An exposed tyrosine stands on a beta strand of Filamin-A from flatworms (Platyhelminthes), and a 94-residue minibinder is modelled lying alongside it. All structures and binding effects described here are computed predictions, not measurements.

Target sequence: MVTGPQRSMGYSQADAVTCSGAGLTQAYIGATNSFTVNAQNAGNDVLYVGVSGPVVPCEEVNIKHLGDNLFGVQYSVRDRGRHYIMVKWGETHIPGSPFIVDVI

Starting binder sequence: SIEKILKEFRKKNFKFVFFIPKKPNPEEQREQLKRQIKRVIKFFFSDAVEISEEEFEEIAEKIAEDIFEQSKESDYYTADFDEVESKLERFFSQ

Co-folded model of the target and the binder:
Amino acid sequence: MVTGPQRSMGYSQADAVTCSGAGLTQAYIGATNSFTVNAQNAGNDVLYVGVSGPVVPCEEVNIKHLGDNLFGVQYSVRDRGRHYIMVKWGETHIPGSPFIVDVI
Amino acid sequence: SIEKILKEFRKKNFKFVFFIPKKPNPEEQREQLKRQIKRVIKFFFSDAVEISEEEFEEIAEKIAEDIFEQSKESDYYTADFDEVESKLERFFSQ
Repeated sequence: MVTGPQRSMGYSQADAVTCSGAGLTQAYIGATNSFTVNAQNAGNDVLYVGVSGPVVPCEEVNIKHLGDNLFGVQYSVRDRGRHYIMVKWGETHIPGSPFIVDVI
Repeated sequence: SIEKILKEFRKKNFKFVFFIPKKPNPEEQREQLKRQIKRVIKFFFSDAVEISEEEFEEIAEKIAEDIFEQSKESDYYTADFDEVESKLERFFSQ
């Protein structure tokens, strides 16, 4: 086996995680912005989501498990400009992370 | 001090949340939660923390127990940085 050493519940593959949704490219102040994380083929691990703003932290970030390792993410932002969304599966950035989001 | 840790935490423009799948064994669940809480705190406060390793372990264990108890009816554990920050404040406030 070429995989990592101790996998008690199977293994974790961050590069099998995908993200989709309008909230990964553009977001709006005063709105609930959202995207989906699909980890159905990525084993089991911890999902981390972080949102970084240019001046101040965002207002809120929430993860909702939709079943079968499918996750809904909602976030709210406070200022305009470039934000970054970090998505990690375990200790590893998923493909495309960090995502660049323009807030208007 | 804890106040310095909280100041460093608040300097970041990041808000962070995690989602941890439940394990069948409660002892493994507690250990996983403690490990993840330590990762979150170290991720943002790597060399700025002035507390001893023993205090760090105790804080992480206490926070993990609180999350474990709060999530009894859920299939997964969740927490965000605001939640972790609040528990740190309560743990060290009188």

The binder's first strand pairs with that target strand, with backbone hydrogen bonds joining binder Lys15, Val17 and Phe19 to target Val51, Val49 and Leu47. In the preceding loop, binder Asn13 bonds to target Gly53. The tyrosine, target Tyr48, meets binder Phe16 and Phe18, along with Gln36 from the second helix. Each variant is made from the running best and compared with it, beginning with this design.

## Charge at position 15

Q: What does K15E do to the binder's pairing strand?

A: Predicted binding is weaker. Binder Lys15 rests against target Cys58 and Glu59, near the like-charged Arg78, while the glutamate variant has no reliable placement. Repulsion from Glu59 may outweigh any attraction to Arg78.

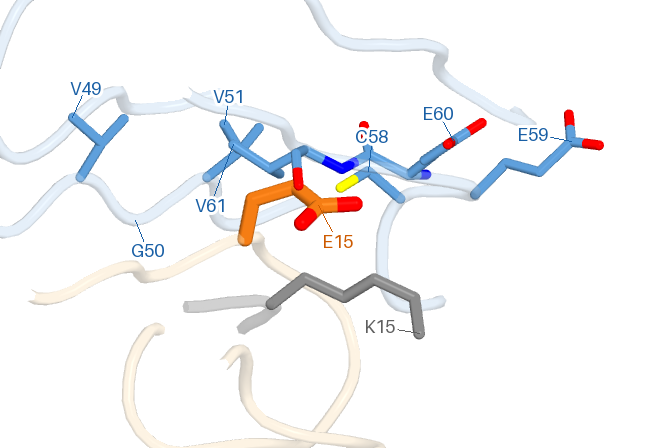
K15E overlaid on the earlier pose, with the old side chain gray, the new one orange and target residues, including Cys58, Glu59 and Glu60, blue. These views use one predicted model apiece and draw its polar contacts as dashes; the text counts only contacts that most of the models share.

## Two strand phenylalanines

Q: How does F16V+F19Y fare?

A: Predicted binding is about the same, so neither change is kept. Binder Val16 leaves target Tyr48 for Gly50 and Met86. Binder Tyr19 preserves the phenylalanine's packing against target Ile63, His65 and Phe71 and adds a hydrogen bond to His65, with no net benefit for the pair.

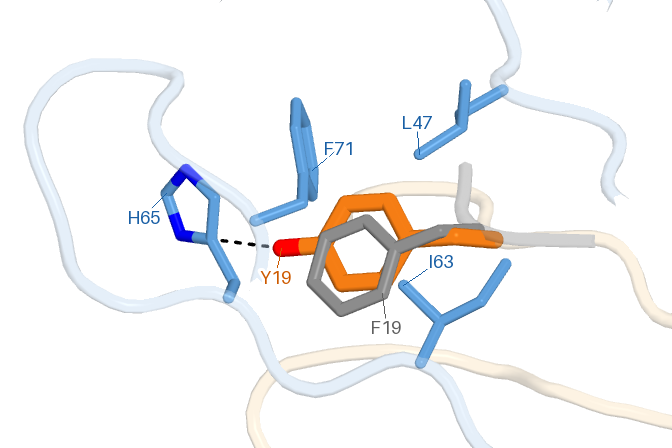
F19Y beside target Leu47, Ile63, His65 and Phe71.

## Aspartate at position 18

Q: What follows from F18D?

A: It is expected to hurt. Binder Phe18 lies against target Tyr48, and with aspartate there the model finds no convincing complex. A short, charged side chain probably covers that ring poorly, and aspartate is also a weak strand former.

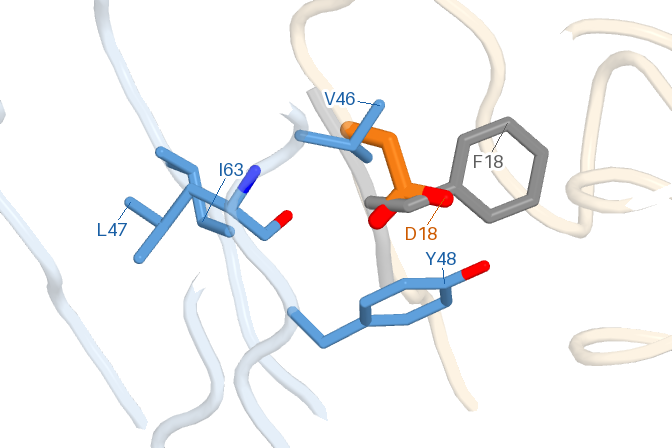
F18D near target Val46, Leu47 and Tyr48.

## Glutamine and serine

Q: Does N13Q+F16S make a difference?

A: Predicted binding hardly moves, and the starting design stays. Binder Asn13 hydrogen-bonds to the backbone of target Gly53 and Val55, whereas Gln13 only grazes the target strand and Cys58. Binder Ser16 still meets target Tyr48. The binder shifts, and Lys15 loses its bond to target Val51, though new contacts from binder Phe14 may compensate.

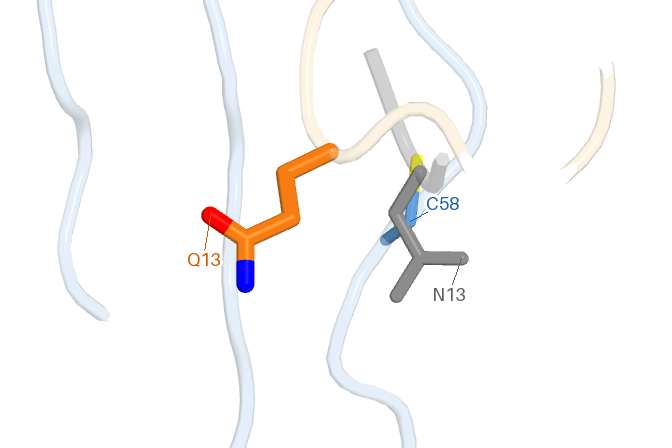
N13Q near target Cys58, with the old binder overlaid on the new pose.

## Moving a ring

Q: What if N13F+F14S moves a phenylalanine from the strand into the loop?

A: This is expected to hurt. The original pair supplies the loop's hydrogen bonds and a ring over target Gly50 and Ser52, and the variant cannot be placed with confidence. Glycine leaves room for a flat ring that serine would not fill, but either change could be responsible.

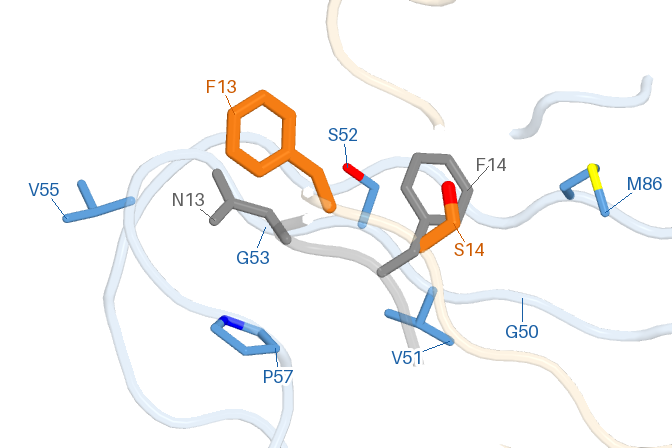
N13F+F14S overlaid on the earlier pose, near target Gly50, Ser52, Gly53 and Val55.

## Methionines and a leucine

Q: Where does N13M+F19M+Q36L leave the design?

A: About level in predicted binding, so it is set aside. In a shifted pose, binder Met13 loses the loop bonds, and Met19 still reaches target His65 and Phe71 but no longer bonds to Leu47. Binder Leu36 stays on target Val46 without glutamine's hydrogen bond to Tyr48. The contacts do not explain why these losses cost so little.

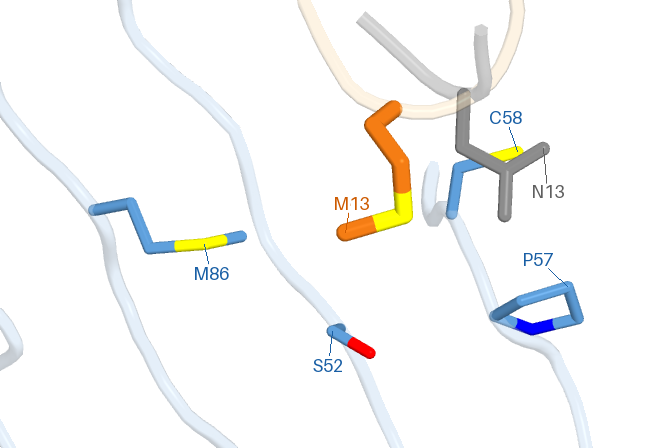
N13M near target Ser52 and Pro57, with the old binder overlaid on the new pose.

## Charges on the second helix

Q: What is the effect of E28K+R39S?

A: Predicted binding is much stronger, and this becomes the running best. Binder position 28 has no lasting target contact before or after, and Ser39 gives up the salt bridge from Arg39 to target Glu91. Binder Phe14 gains contact with target Tyr48 and binder Gln32 with target Val46, while binder Gln36 loses its hydrogen bond to Tyr48. These contacts do not readily explain so large a gain, and neither change can be credited alone.

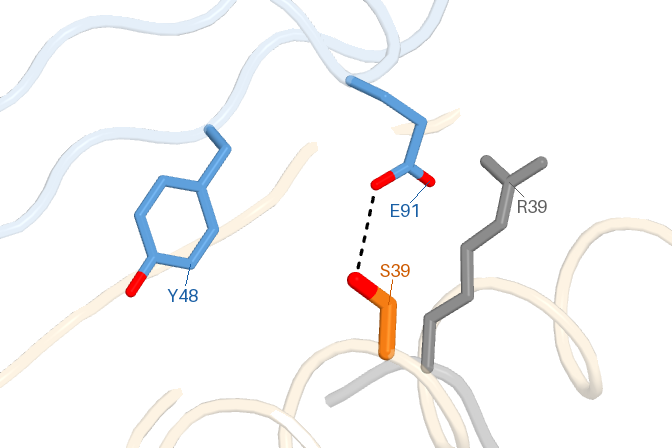
R39S with target Tyr48 and Glu91.

## Along the loop and strand

Q: How does the design respond to N13Y+F16R+F19V?

A: With much weaker predicted binding. No dependable pose emerges once the loop asparagine, the ring on target Tyr48 and the ring against target Ile63, His65 and Phe71 are all replaced. Valine may be too short for that last patch, though its share is unknown.

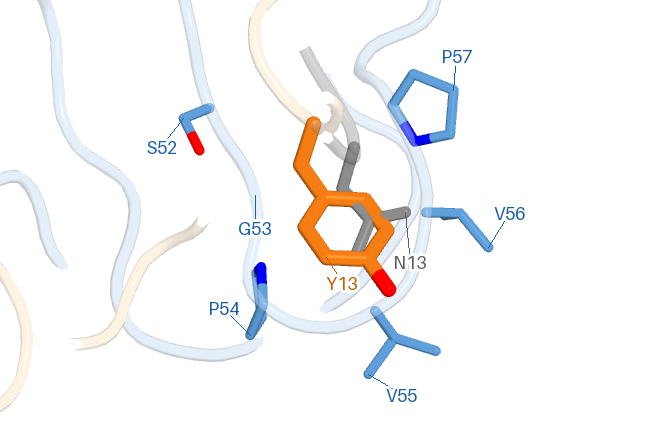
N13Y overlaid on the earlier pose, beside target Gly53, Pro54, Val55 and Val56.

## Valine in the loop

Q: What does N13V do by itself?

A: It is expected to hurt greatly. Binder Val13 sits on target Gly50, away from the asparagine's partners Gly53, Val55 and Val56. Binder Lys15 now bonds to target Val49 instead of Val51, a slip of two residues. This suggests that position 13 helps set the strand's alignment, although other shifted poses carry no such cost.

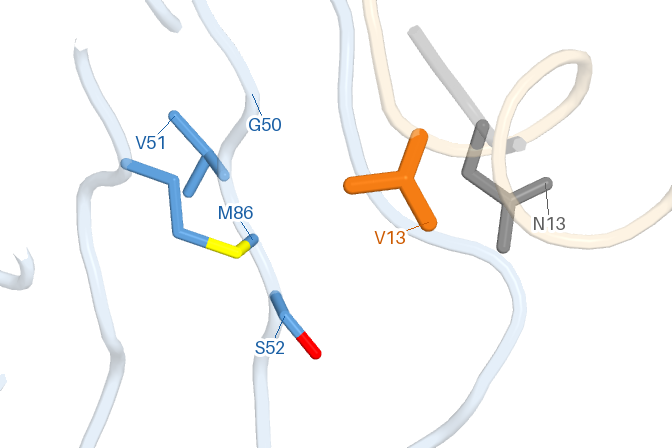
N13V near target Gly50, Val51 and Ser52, with the old binder overlaid on the new pose.

## Positions 14 and 16

Q: What comes of F14M+F16W?

A: Predicted binding is far weaker. Binder Phe14 spreads over target Tyr48, Gly50, Val51, Ser52 and Met86, with binder Phe16 also on Tyr48, and the variant's placement is uncertain. Methionine may cover this surface less well, or tryptophan may crowd it.

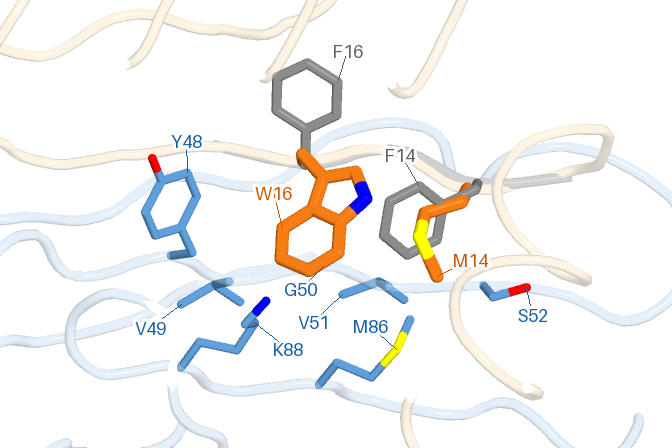
F14M+F16W over target Tyr48, Gly50, Ser52 and Met86.

## An isomer at position 20

Q: Does I20L matter?

A: It is expected to help greatly, and it joins the running best. Binder Ile20 touches target Val46, while Leu20 also reaches Asp45. Nearby, binder Phe18 gains target Val46 as binder Gln32 leaves it, and binder Pro21 settles against target His65 and Phe71. Branching farther from the backbone may let this end of the strand fit more closely.

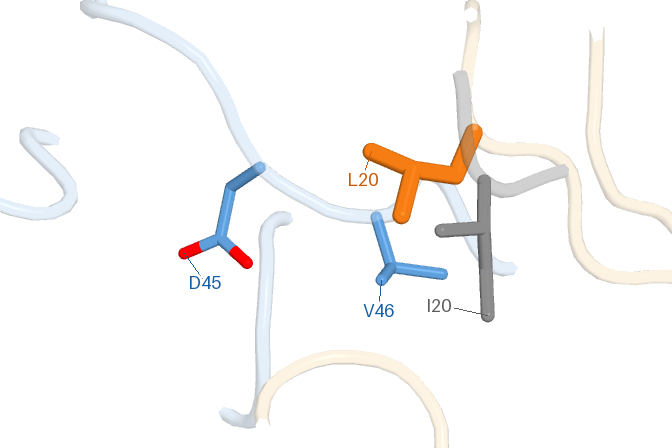
I20L against target Asp45 and Val46.

## A pair of threonines

Q: How about V17T+Y76T?

A: Predicted binding is much weaker. Binder Thr17 keeps valine's backbone bond to target Val49 and its packing against Val61, Asn62 and Ile63. Binder position 76, on the second strand, has no persistent target contact in either design. Binder Leu20 loses target Asp45 and binder Pro21 loses target His65, which may contribute, but the changed residues' own contacts offer no explanation.

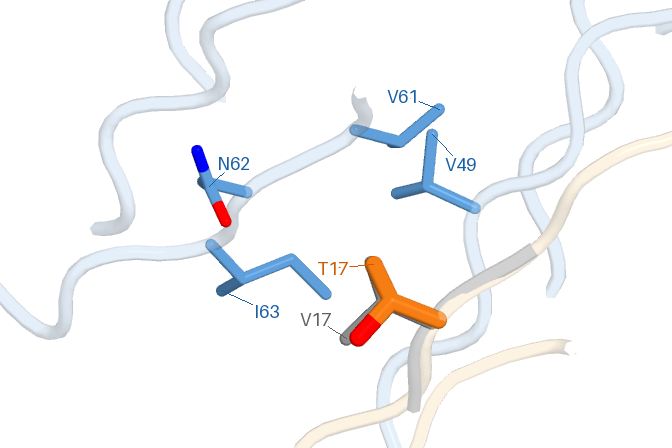
V17T among target Val49, Val61, Asn62 and Ile63.

## A hydroxyl at position 16

Q: What happens with F16Y?

A: The change is expected to hurt. Either ring lies on target Tyr48, and binder Lys15 trades target Pro57 for Glu59. The added hydroxyl finds no hydrogen-bond partner on the target, a possible cost, but the cause is unclear.

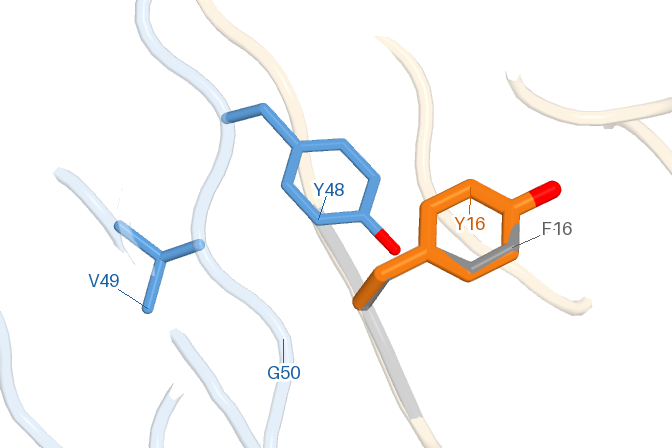
F16Y beside target Tyr48, Val49 and Gly50.

## Larger rings near the strand's end

Q: How does F19W+L20Y+L33V compare?

A: Its predicted binding is far weaker. Binder Phe19 fits against target Ile63, His65 and Phe71, and binder Leu20 against target Asp45 and Val46, but the variant yields no trustworthy pose. The larger rings may not fit, or changing binder Leu33, which has no regular target contact, may disturb the fold.

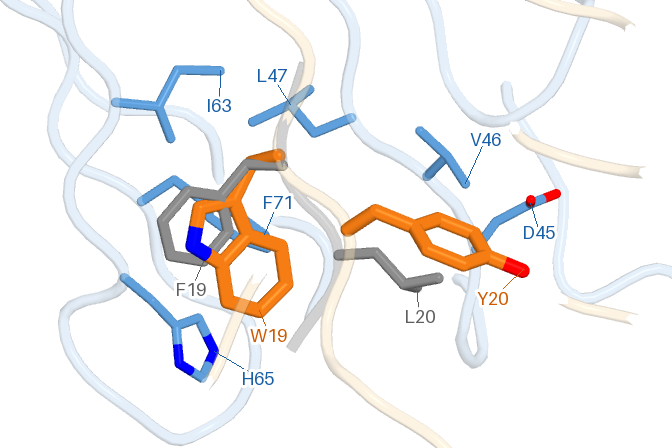
F19W+L20Y near target Asp45, Val46, His65 and Phe71.

## Proline, arginine and threonine

Q: What does N13P+K15R+V17T bring?

A: Stronger predicted binding, so all three changes are carried forward. Binder Pro13 loses the hydrogen bond to target Val55 but keeps the backbone bond to Gly53 and nestles along Gly53 through Val56. Binder Arg15 retains lysine's contacts with target Val51, Pro57 and Cys58. Binder Thr17 leaves target Asn62 and adds a hydrogen bond to the backbone of Val61, absent in V17T+Y76T. Proline's rigidity may steady the loop, but no change is isolated here.

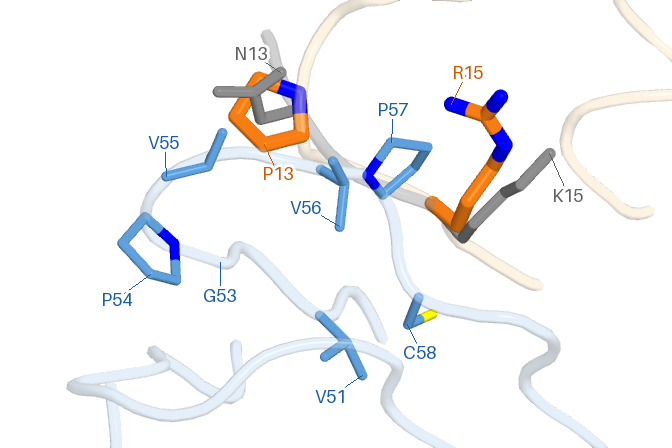
N13P+K15R along target Val51, Gly53, Pro54, Pro57 and Cys58.

## Strand and helix together

Q: What is the result of R15K+F19L+V40E?

A: It is expected to hurt badly. The binder moves, taking Lys15 to target Tyr48 and Leu19 to target Ser52 and Tyr84, away from those positions' former partners. Binder Glu40 loses the contact Val40 makes with Tyr48. Since lysine serves at position 15 in earlier designs, the lost ring or the new negative charge seems the likelier cause.

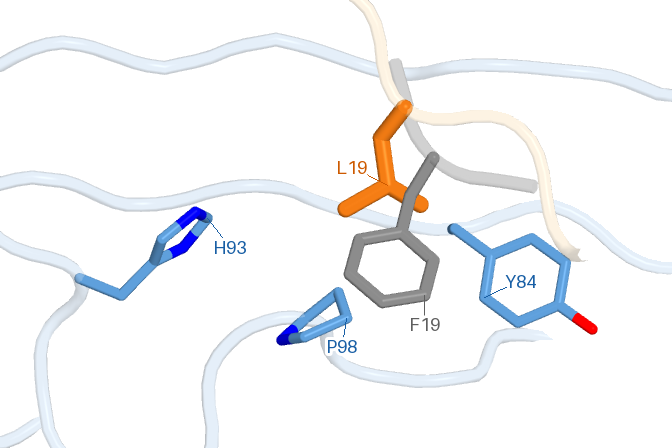
F19L near target Tyr84, His93 and Pro98, with the old binder overlaid on the new pose.

## Rings and charges

Q: Which way does F14R+F16M+R35E go?

A: Toward much weaker predicted binding. In the running best, binder Phe14 and Phe16 cover the target strand, and binder Arg35 forms a salt bridge with target Glu91. The variant has no well-defined pose. Arg14 may suit that largely nonpolar surface poorly, and Glu35 may repel Glu91.

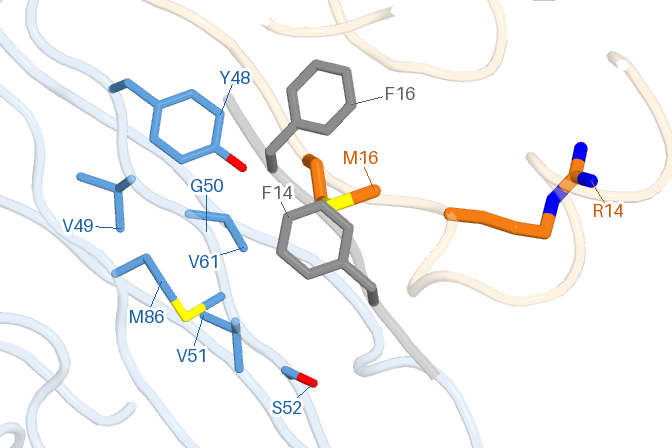
F14R+F16M overlaid on the earlier pose, near target Tyr48, Gly50, Ser52 and Met86.

## What the predictions favor

The overall best design carries N13P+K15R+V17T+I20L+E28K+R39S. Its predicted binding is much stronger than the starting design's, and its interface is modelled with confidence.

Final binder sequence: SIEKILKEFRKKPFRFTFFLPKKPNPEKQREQLKRQIKSVIKFFFSDAVEISEEEFEEIAEKIAEDIFEQSKESDYYTADFDEVESKLERFFSQ

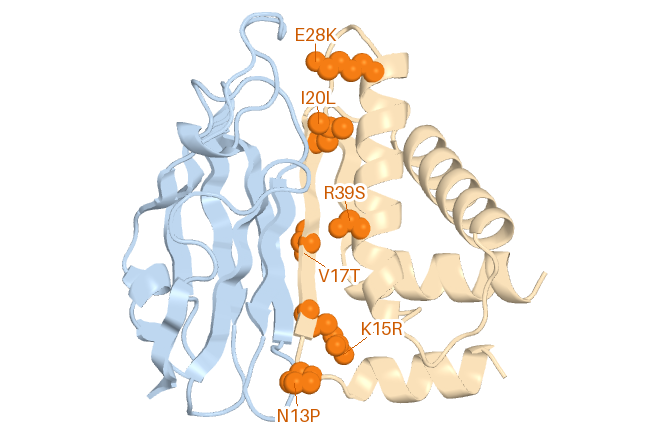
The final complex, with the target pale blue, the binder pale orange and side chains that differ from the start as orange spheres.

The predictions favor a binder strand whose positions 15, 17 and 19 pair with target Val51, Val49 and Leu47, preceded by proline or asparagine at 13 to hold target Gly53. Binder position 15 suits lysine or arginine, and 17 suits valine, or threonine in the company of Pro13 and Arg15.

Phenylalanines supply much of the packing: binder 14 over target Gly50 and Met86, binder 16 and 18 around target Tyr48, and binder 19 against target Ile63, His65 and Phe71. In combined changes, valine or serine is tolerated at 16, and tyrosine or methionine at 19. Leucine is preferred to isoleucine at binder position 20, beside target Asp45 and Val46. On the binder's helix, Lys28 and Ser39 are favored as a pair, while Gln36 and Val40 border target Tyr48 and binder Arg35 meets target Glu91.

In the binder, the predictions argue against acidic residues at 15 or 18, valine at 13 and tyrosine at 16. Less certainly, because the changes come in groups, they also discourage replacing Phe14, putting valine, leucine or tryptophan at 19, and introducing glutamate at 35 or 40.